Designing a minibinder against a CDC48 N-terminal subdomain protein

A single phenylalanine is the only aromatic residue in the site studied here, on a CDC48 N-terminal subdomain domain-containing protein from Thermofilum. It sits on a strand, and the rest of the site is a mix of strand and loop residues. The binder is a helical minibinder of 81 residues. Every structure and every verdict on binding here is computed, and nothing has been measured.

The target, possibly one domain of the full protein: MAMQRKERRLRLRWREEVPAGKAFMHPDTMNELSISSDIEVVIAGKKKLYFTAMPNESVPRGEVWCNTDELKSNGVADNSIATIRAKRVE

The starting binder: SNETYIQYQRMINELFRVFRQAKKSGISAKSLEKLLKELAEYKKELKSMPDEELRKAFMAWVKHLRKVIKKRMKKAKKKQQ

Structure prediction before any mutation:
Amino acid sequence: MAMQRKERRLRLRWREEVPAGKAFMHPDTMNELSISSDIEVVIAGKKKLYFTAMPNESVPRGEVWCNTDELKSNGVADNSIATIRAKRVE
Amino acid sequence: SNETYIQYQRMINELFRVFRQAKKSGISAKSLEKLLKELAEYKKELKSMPDEELRKAFMAWVKHLRKVIKKRMKKAKKKQQ
């Protein structure tokens, strides 16, 4: 079935400037992963978080910037490695 | 289009700059008020943005930055009293 999503392991960063529910990503990374809006973030292979990705050229291509308090409340440490992919459209 | 992308990237850069300025050590309440005025102007600009999803995302970001700045203003005003 052609439901396989492009994905990449990226580093999550605690950033106070990011609003809850959003994530900042480099636009090139978003394009390479076919991300236009919502993303699924999979941590430790089981925990799944969902954000609306916003393009921001200041974000390193290997990182995804997330709200500090939101990641903390979900038990996600700064610099955690996660699998990033477009949110499934069903 | 390239012009639309450049305009959106400019807004991202300006909002990021506002955040960095708001977090500077020793920033005065007066300087923070100036940043709130800048955010109000960006909010007006965003109302004319045609892409609804991006407009909502930027509006949410502006709302977030206002909260950050207002929290800092309370601390700055208490230190001056």
């Amino acid at each position: 079935m052609a439901m396989q999503r492009k994905e990449r392991r990226l580093r999550l960063r605690w950033r106070e400037e990011v609003p809850a529910g959003k994530a900042f990503m480099h636009p090139d990374t978003m394009n390479e992963l076919s991300i236009s809006s919502d993303i699924e973030v999979v941590i430790a292979g089981k925990k799944k978080l969902y954000f609306t990705a916003m393009p921001n050229e200041s974000v390193p291509r290997g990182e995804v910037w997330c709200n500090t308090d939101e990641l903390k409340s979900n038990g996600v440490a700064d610099n955690s490695i996660a699998t990033i992919r477009a949110k499934r459209v069903e | 289009s390239n012009e639309t992308y450049i305009q959106y990237q400019r807004m991202i850069n300006e909002l990021f700059r506002v955040f960095r300025q708001a977090k500077k050590s020793g920033i005065s309440a007066k300087s923070l008020e100036k940043l709130l005025k800048e955010l109000a102007e960006y909010k007006k600009e965003l109302k004319s943005m045609p892409d609804e999803e991006l407009r909502k995302a930027f509006m949410a970001w502006v709302k977030h930055l206002r909260k950050v700045i207002k929290k800092r203003m309370k601390k700055a005003k208490k230190k001056q009293q």

The starting binder has no reliable predicted placement on the target. Each trial mutates the current lead and is compared with it. Residues belong to the binder unless identified as the target's.

Trial 1. Q9->G + H64->A comes out behind in the prediction. Side chains are stripped from helices 1 and 3, and glycine tends to destabilize a helix. Neither version docks convincingly, so contacts cannot explain the loss. The start remains the current lead.

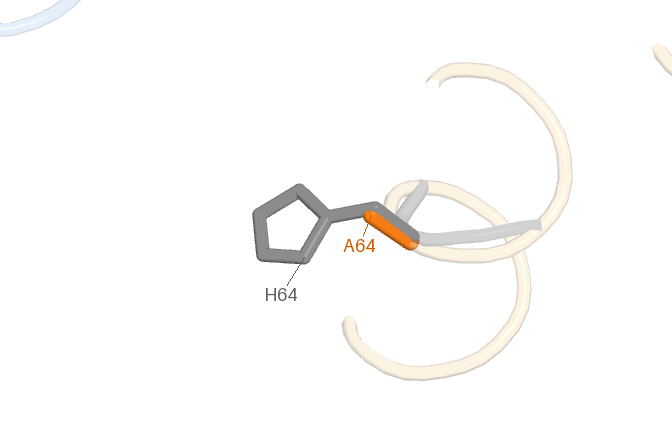
H64->A, with the old binder laid onto the new pose and no target residue near enough to draw; close-ups show old side chains in gray, new ones in orange and target residues in blue. In every panel, a dashed line is a polar contact in that particular model; some don't hold up in repeat predictions, and the text doesn't count them.

Trial 2. G26->D leaves the prediction about where it was. A flexible loop glycine becomes a charged residue, but the binder still has no settled position. The mutation is not kept.

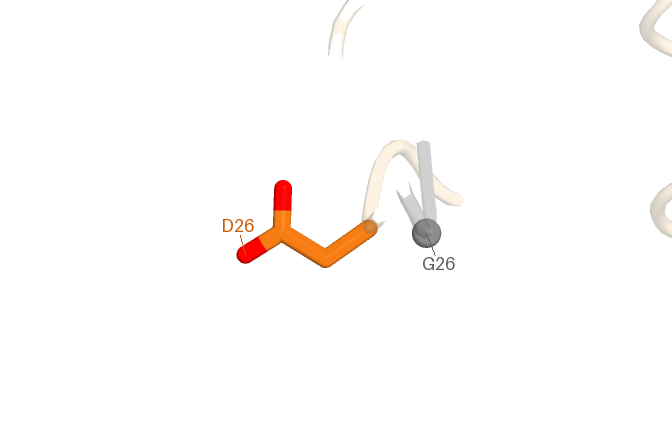
G26->D, with no target residue close enough to draw.

Trial 3. K23->R + A60->E is predicted to be harmless, though no real help. Helix 1 keeps its positive charge and helix 3 gains a negative one. With the placement still uncertain, neither has an identifiable partner, and both are dropped.

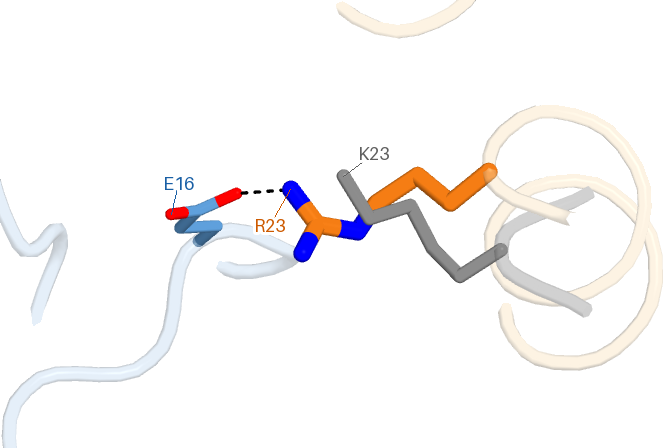
K23->R, with target E16.

Trial 4. F19->L is predicted to weaken binding. Leucine keeps this helix 1 position hydrophobic but gives up the broad aromatic face. No dependable pose shows whether that is the reason, and F19 stays.

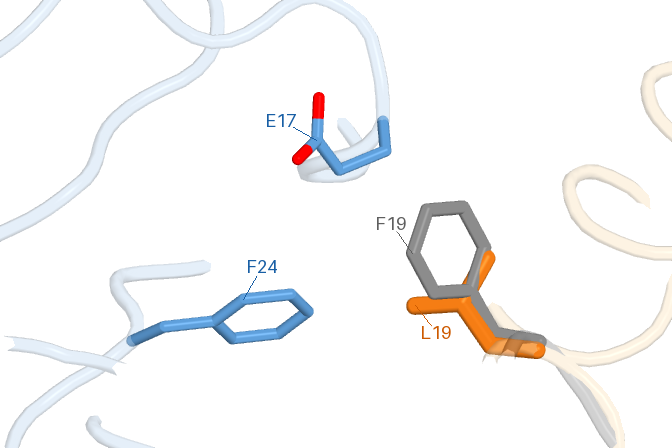
F19->L, with the old binder laid onto the new pose, and target E17 and F24.

Trial 5. V68->H makes little predicted difference. A polar ring replaces a small hydrophobic side chain on helix 3, and docking remains unresolved. The current lead is still the starting binder.

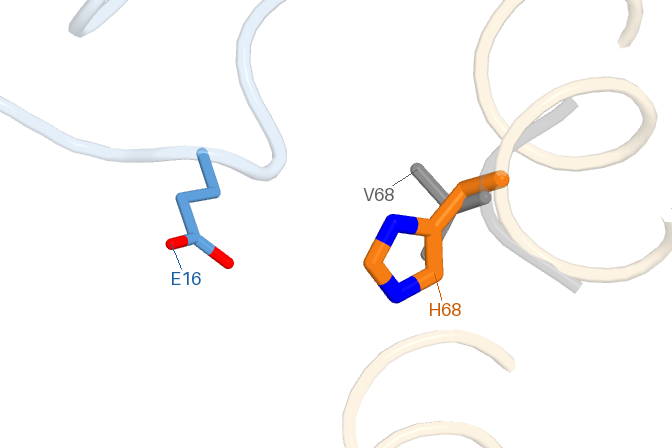
V68->H, with target E16.

Trial 6. I12->M comes out ahead in the prediction, and the binder now has a credible pose. On helix 1, M12 grazes target M54, P55 and N56. Unbranched, flexible methionine may fit this strand-to-loop junction more easily than isoleucine, though such light contact is only a partial explanation. The mutation enters the current lead.

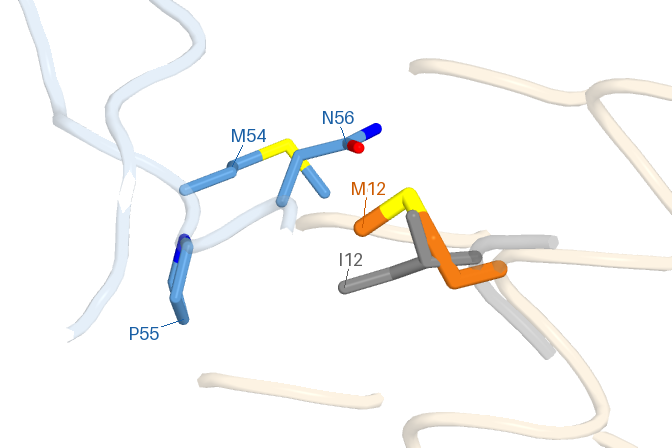
I12->M, with target M54, P55 and N56.

Trial 7. A76->V is predicted to be helpful and is carried forward. This helix 3 position makes no lasting contact with the target as either residue, so the interface does not account for the gain.

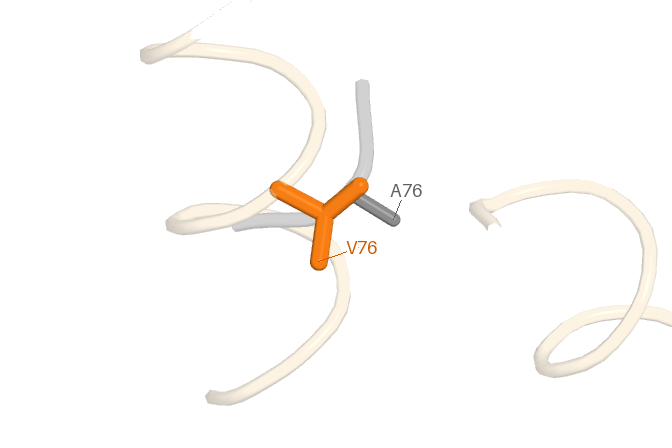
A76->V, with no target residue within drawing range.

Trial 8. Y8->H + F19->Y falls far behind in the prediction. In the current lead, Y8 lies against target P55 and hydrogen-bonds to its backbone, while F19 rests on target E16 and E17. After these helix 1 changes, the pose is no longer reliable. Histidine may be too short for the hydrogen bond, or the added hydroxyl at 19 may fit poorly. The trial cannot separate these possibilities, and both mutations are discarded.

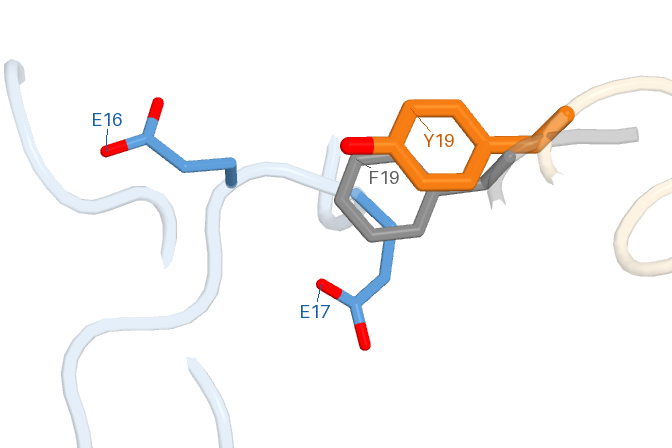
F19->Y, with target E16 and E17.

Trial 9. A57->Y + W61->V is predicted to be harmful. On helix 3, Y57 keeps alanine's contact with target M54 and also reaches target T52. W61 covers target P19 and F24 and hydrogen-bonds to the backbone of target E17, whereas V61 touches only target P19 and M54. Elsewhere, H64 meets target E17 and F58 leaves target M54. Valine has neither the indole's breadth nor its NH donor, a plausible cause of the loss. Neither mutation is kept.

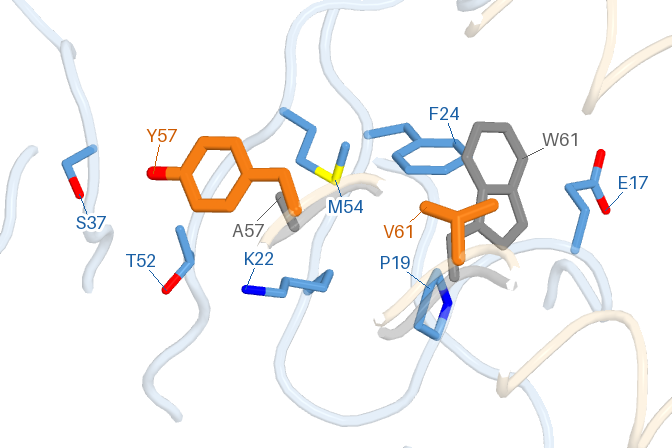
A57->Y + W61->V, with target residues including E17, P19, F24, T52 and M54.

Trial 10. Y8->I is predicted to weaken binding sharply. Isoleucine loses both the packing on target P55 and the hydrogen bond to its backbone, and a new contact between H64 and target E17 does not compensate. This single mutation suggests that hydrophobicity alone is insufficient in this pose. Tyrosine offers a flat face to the proline ring and a hydroxyl to its carbonyl. Y8 stays.

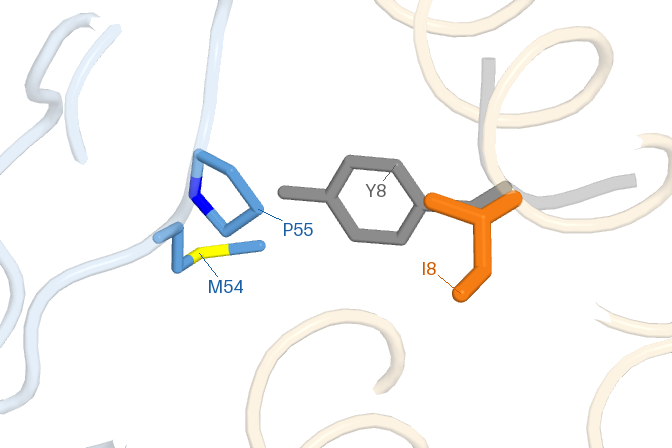
Y8->I, with target M54 and P55.

Trial 11. A60->F comes out far behind in the prediction. On helix 3, alanine just brushes target P19 and K22, and with phenylalanine the binder loses its defined placement. A rigid, bulky ring probably crowds this spot. The current lead is unchanged.

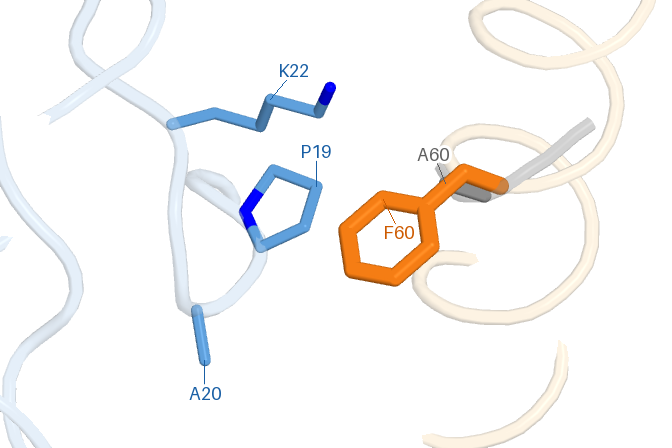
A60->F, with target P19, A20 and K22.

Trial 12. A57->Y + K63->E is predicted to strengthen binding, and both join the current lead. Y57 extends the contact with target M54 to target K22, whose long aliphatic stem can suit an aromatic ring. Position 63, also on helix 3, has no persistent target contact before or after.

The pose shifts: Y5 takes over from Y8 in packing and hydrogen-bonding at target P55, Q9 meets target N56, and F16 leaves target F24. Neither mutation can take sole credit, but the result points suspicion at W61->V in trial 9.

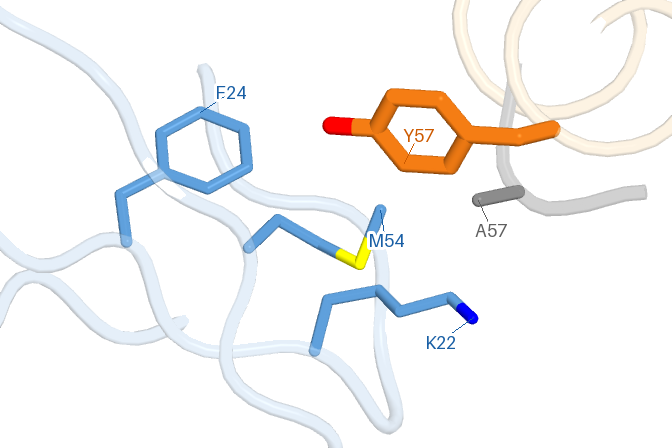
A57->Y, with target K22, F24 and M54.

Trial 13. F19->I + R20->N is predicted to be very harmful. On helix 1, F19 now only skims target E16, while R20 forms a salt bridge with target E17 despite lying near the positive target R15. The variant has no trustworthy pose. Losing the bridge may outweigh any relief from repulsion, but losing the ring may matter too, as trial 4 suggests. Both mutations are dropped.

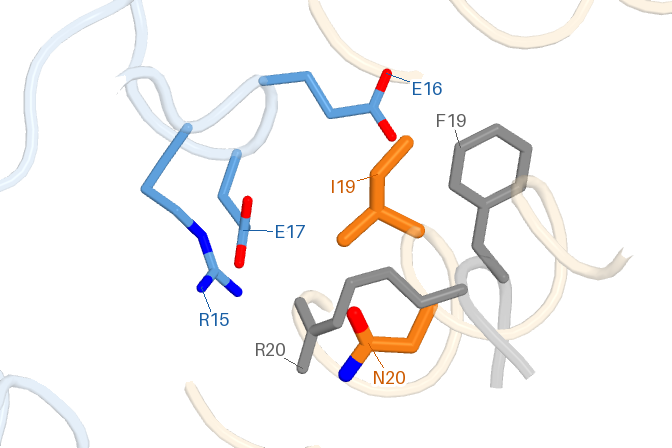
F19->I + R20->N, with the variant laid onto the earlier pose, and target R15, E16 and E17.

Trial 14. With I6->R + A60->E, the design comes out ahead in the prediction and becomes the current lead. Neither old residue holds a steady target contact. Now R6 on helix 1 forms a salt bridge with target E57, and E60 on helix 3 forms one with target K22. Either or both may supply the gain. Unlike phenylalanine, glutamate is flexible and complements the lysine's charge. It showed no benefit in trial 3, perhaps because that binder had no stable pose to position it.

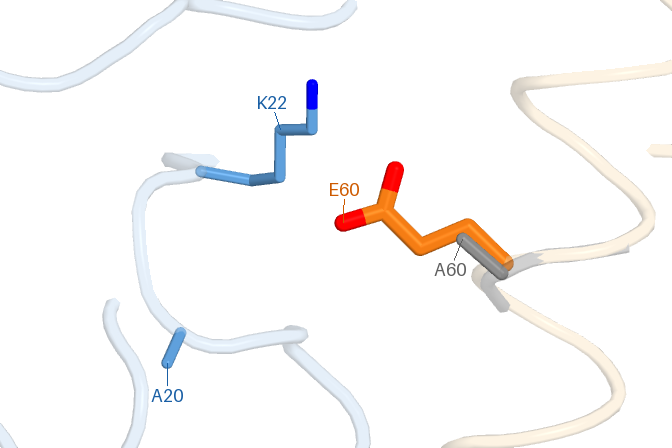
A60->E, with target A20 and K22.

Trial 15. E14->K + K70->R lands far behind in the prediction. These positions, on helices 1 and 3, stay out of regular contact with the target, yet the pose moves. Y5 leaves target P55 to hydrogen-bond with target E57, and R6 loses its salt bridge. Y8 regains its hydrogen bond to target P55, and M12 settles on target N56. The effect appears indirect, perhaps from reversing the charge at 14. Neither mutation is kept.

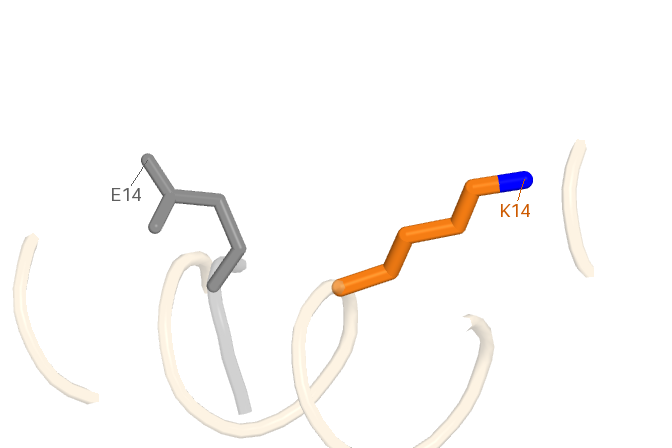
E14->K, with the old binder laid onto the new pose and no target residue near enough to draw.

Trial 16. Y5->F + W61->V is predicted to weaken binding greatly. F5 still packs against target P55, and V61 touches target P19, F24 and M54, but the hydrogen bonds to the backbones of target P55 and E17 are gone. F16 returns to target F24, while R10 loses a salt bridge with target E57. Packing seems unable to replace these polar anchors, although the cost of each mutation is unknown. Both are discarded.

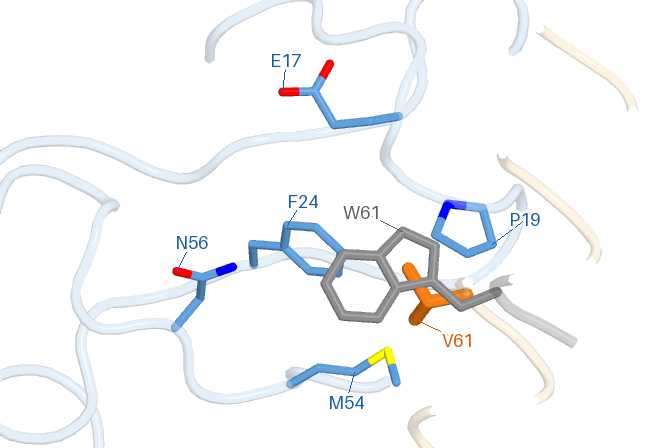
W61->V, with target E17, P19, F24, M54 and N56.

The best design is the one from trial 14, carrying I6->R + I12->M + A57->Y + A60->E + K63->E + A76->V. It comes out far ahead of the start in the prediction, with a confidently modelled interface.

Its sequence: SNETYRQYQRMMNELFRVFRQAKKSGISAKSLEKLLKELAEYKKELKSMPDEELRKYFMEWVEHLRKVIKKRMKKVKKKQQ

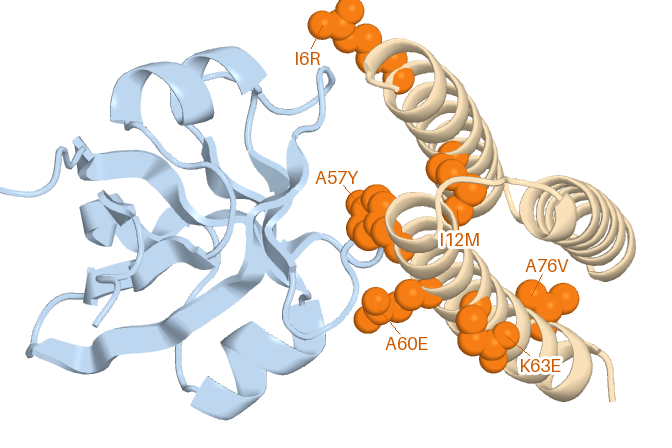
The final complex, with the target in pale blue, the binder in pale orange and the side chains that differ from the start as orange spheres.

The predictions favor aromatic side chains that both pack and hydrogen-bond to exposed target backbone. On helix 1, this means a tyrosine at target P55, finally Y5. On helix 3, W61 covers target P19 and F24 while bonding to target E17, and H64 lies along target E17 to P19 while bonding to target E16 and V18. Further packing comes from Y57 on target M54, F16 on target E16 and E17, and L65 on target E17.

Around these, the predictions favor complementary charges: R6 and R10 for target E57, K23 for target E16, and E60 for target K22. Polar Q9 and N13 engage the target loop from N56 to S58. Several of these residues were never tested alone, so their roles are read from the model. Methionine at 12 and valine at 76 each help in the prediction, for less evident reasons.

The predictions argue against a bulky ring at 60, isoleucine at 8 and replacing F19. They also disfavor combinations that remove the hydrogen-bonding groups of Y5 and W61, trim Q9 and H64, or lose R20. Even mutations away from the interface need care, since they can move the modelled pose.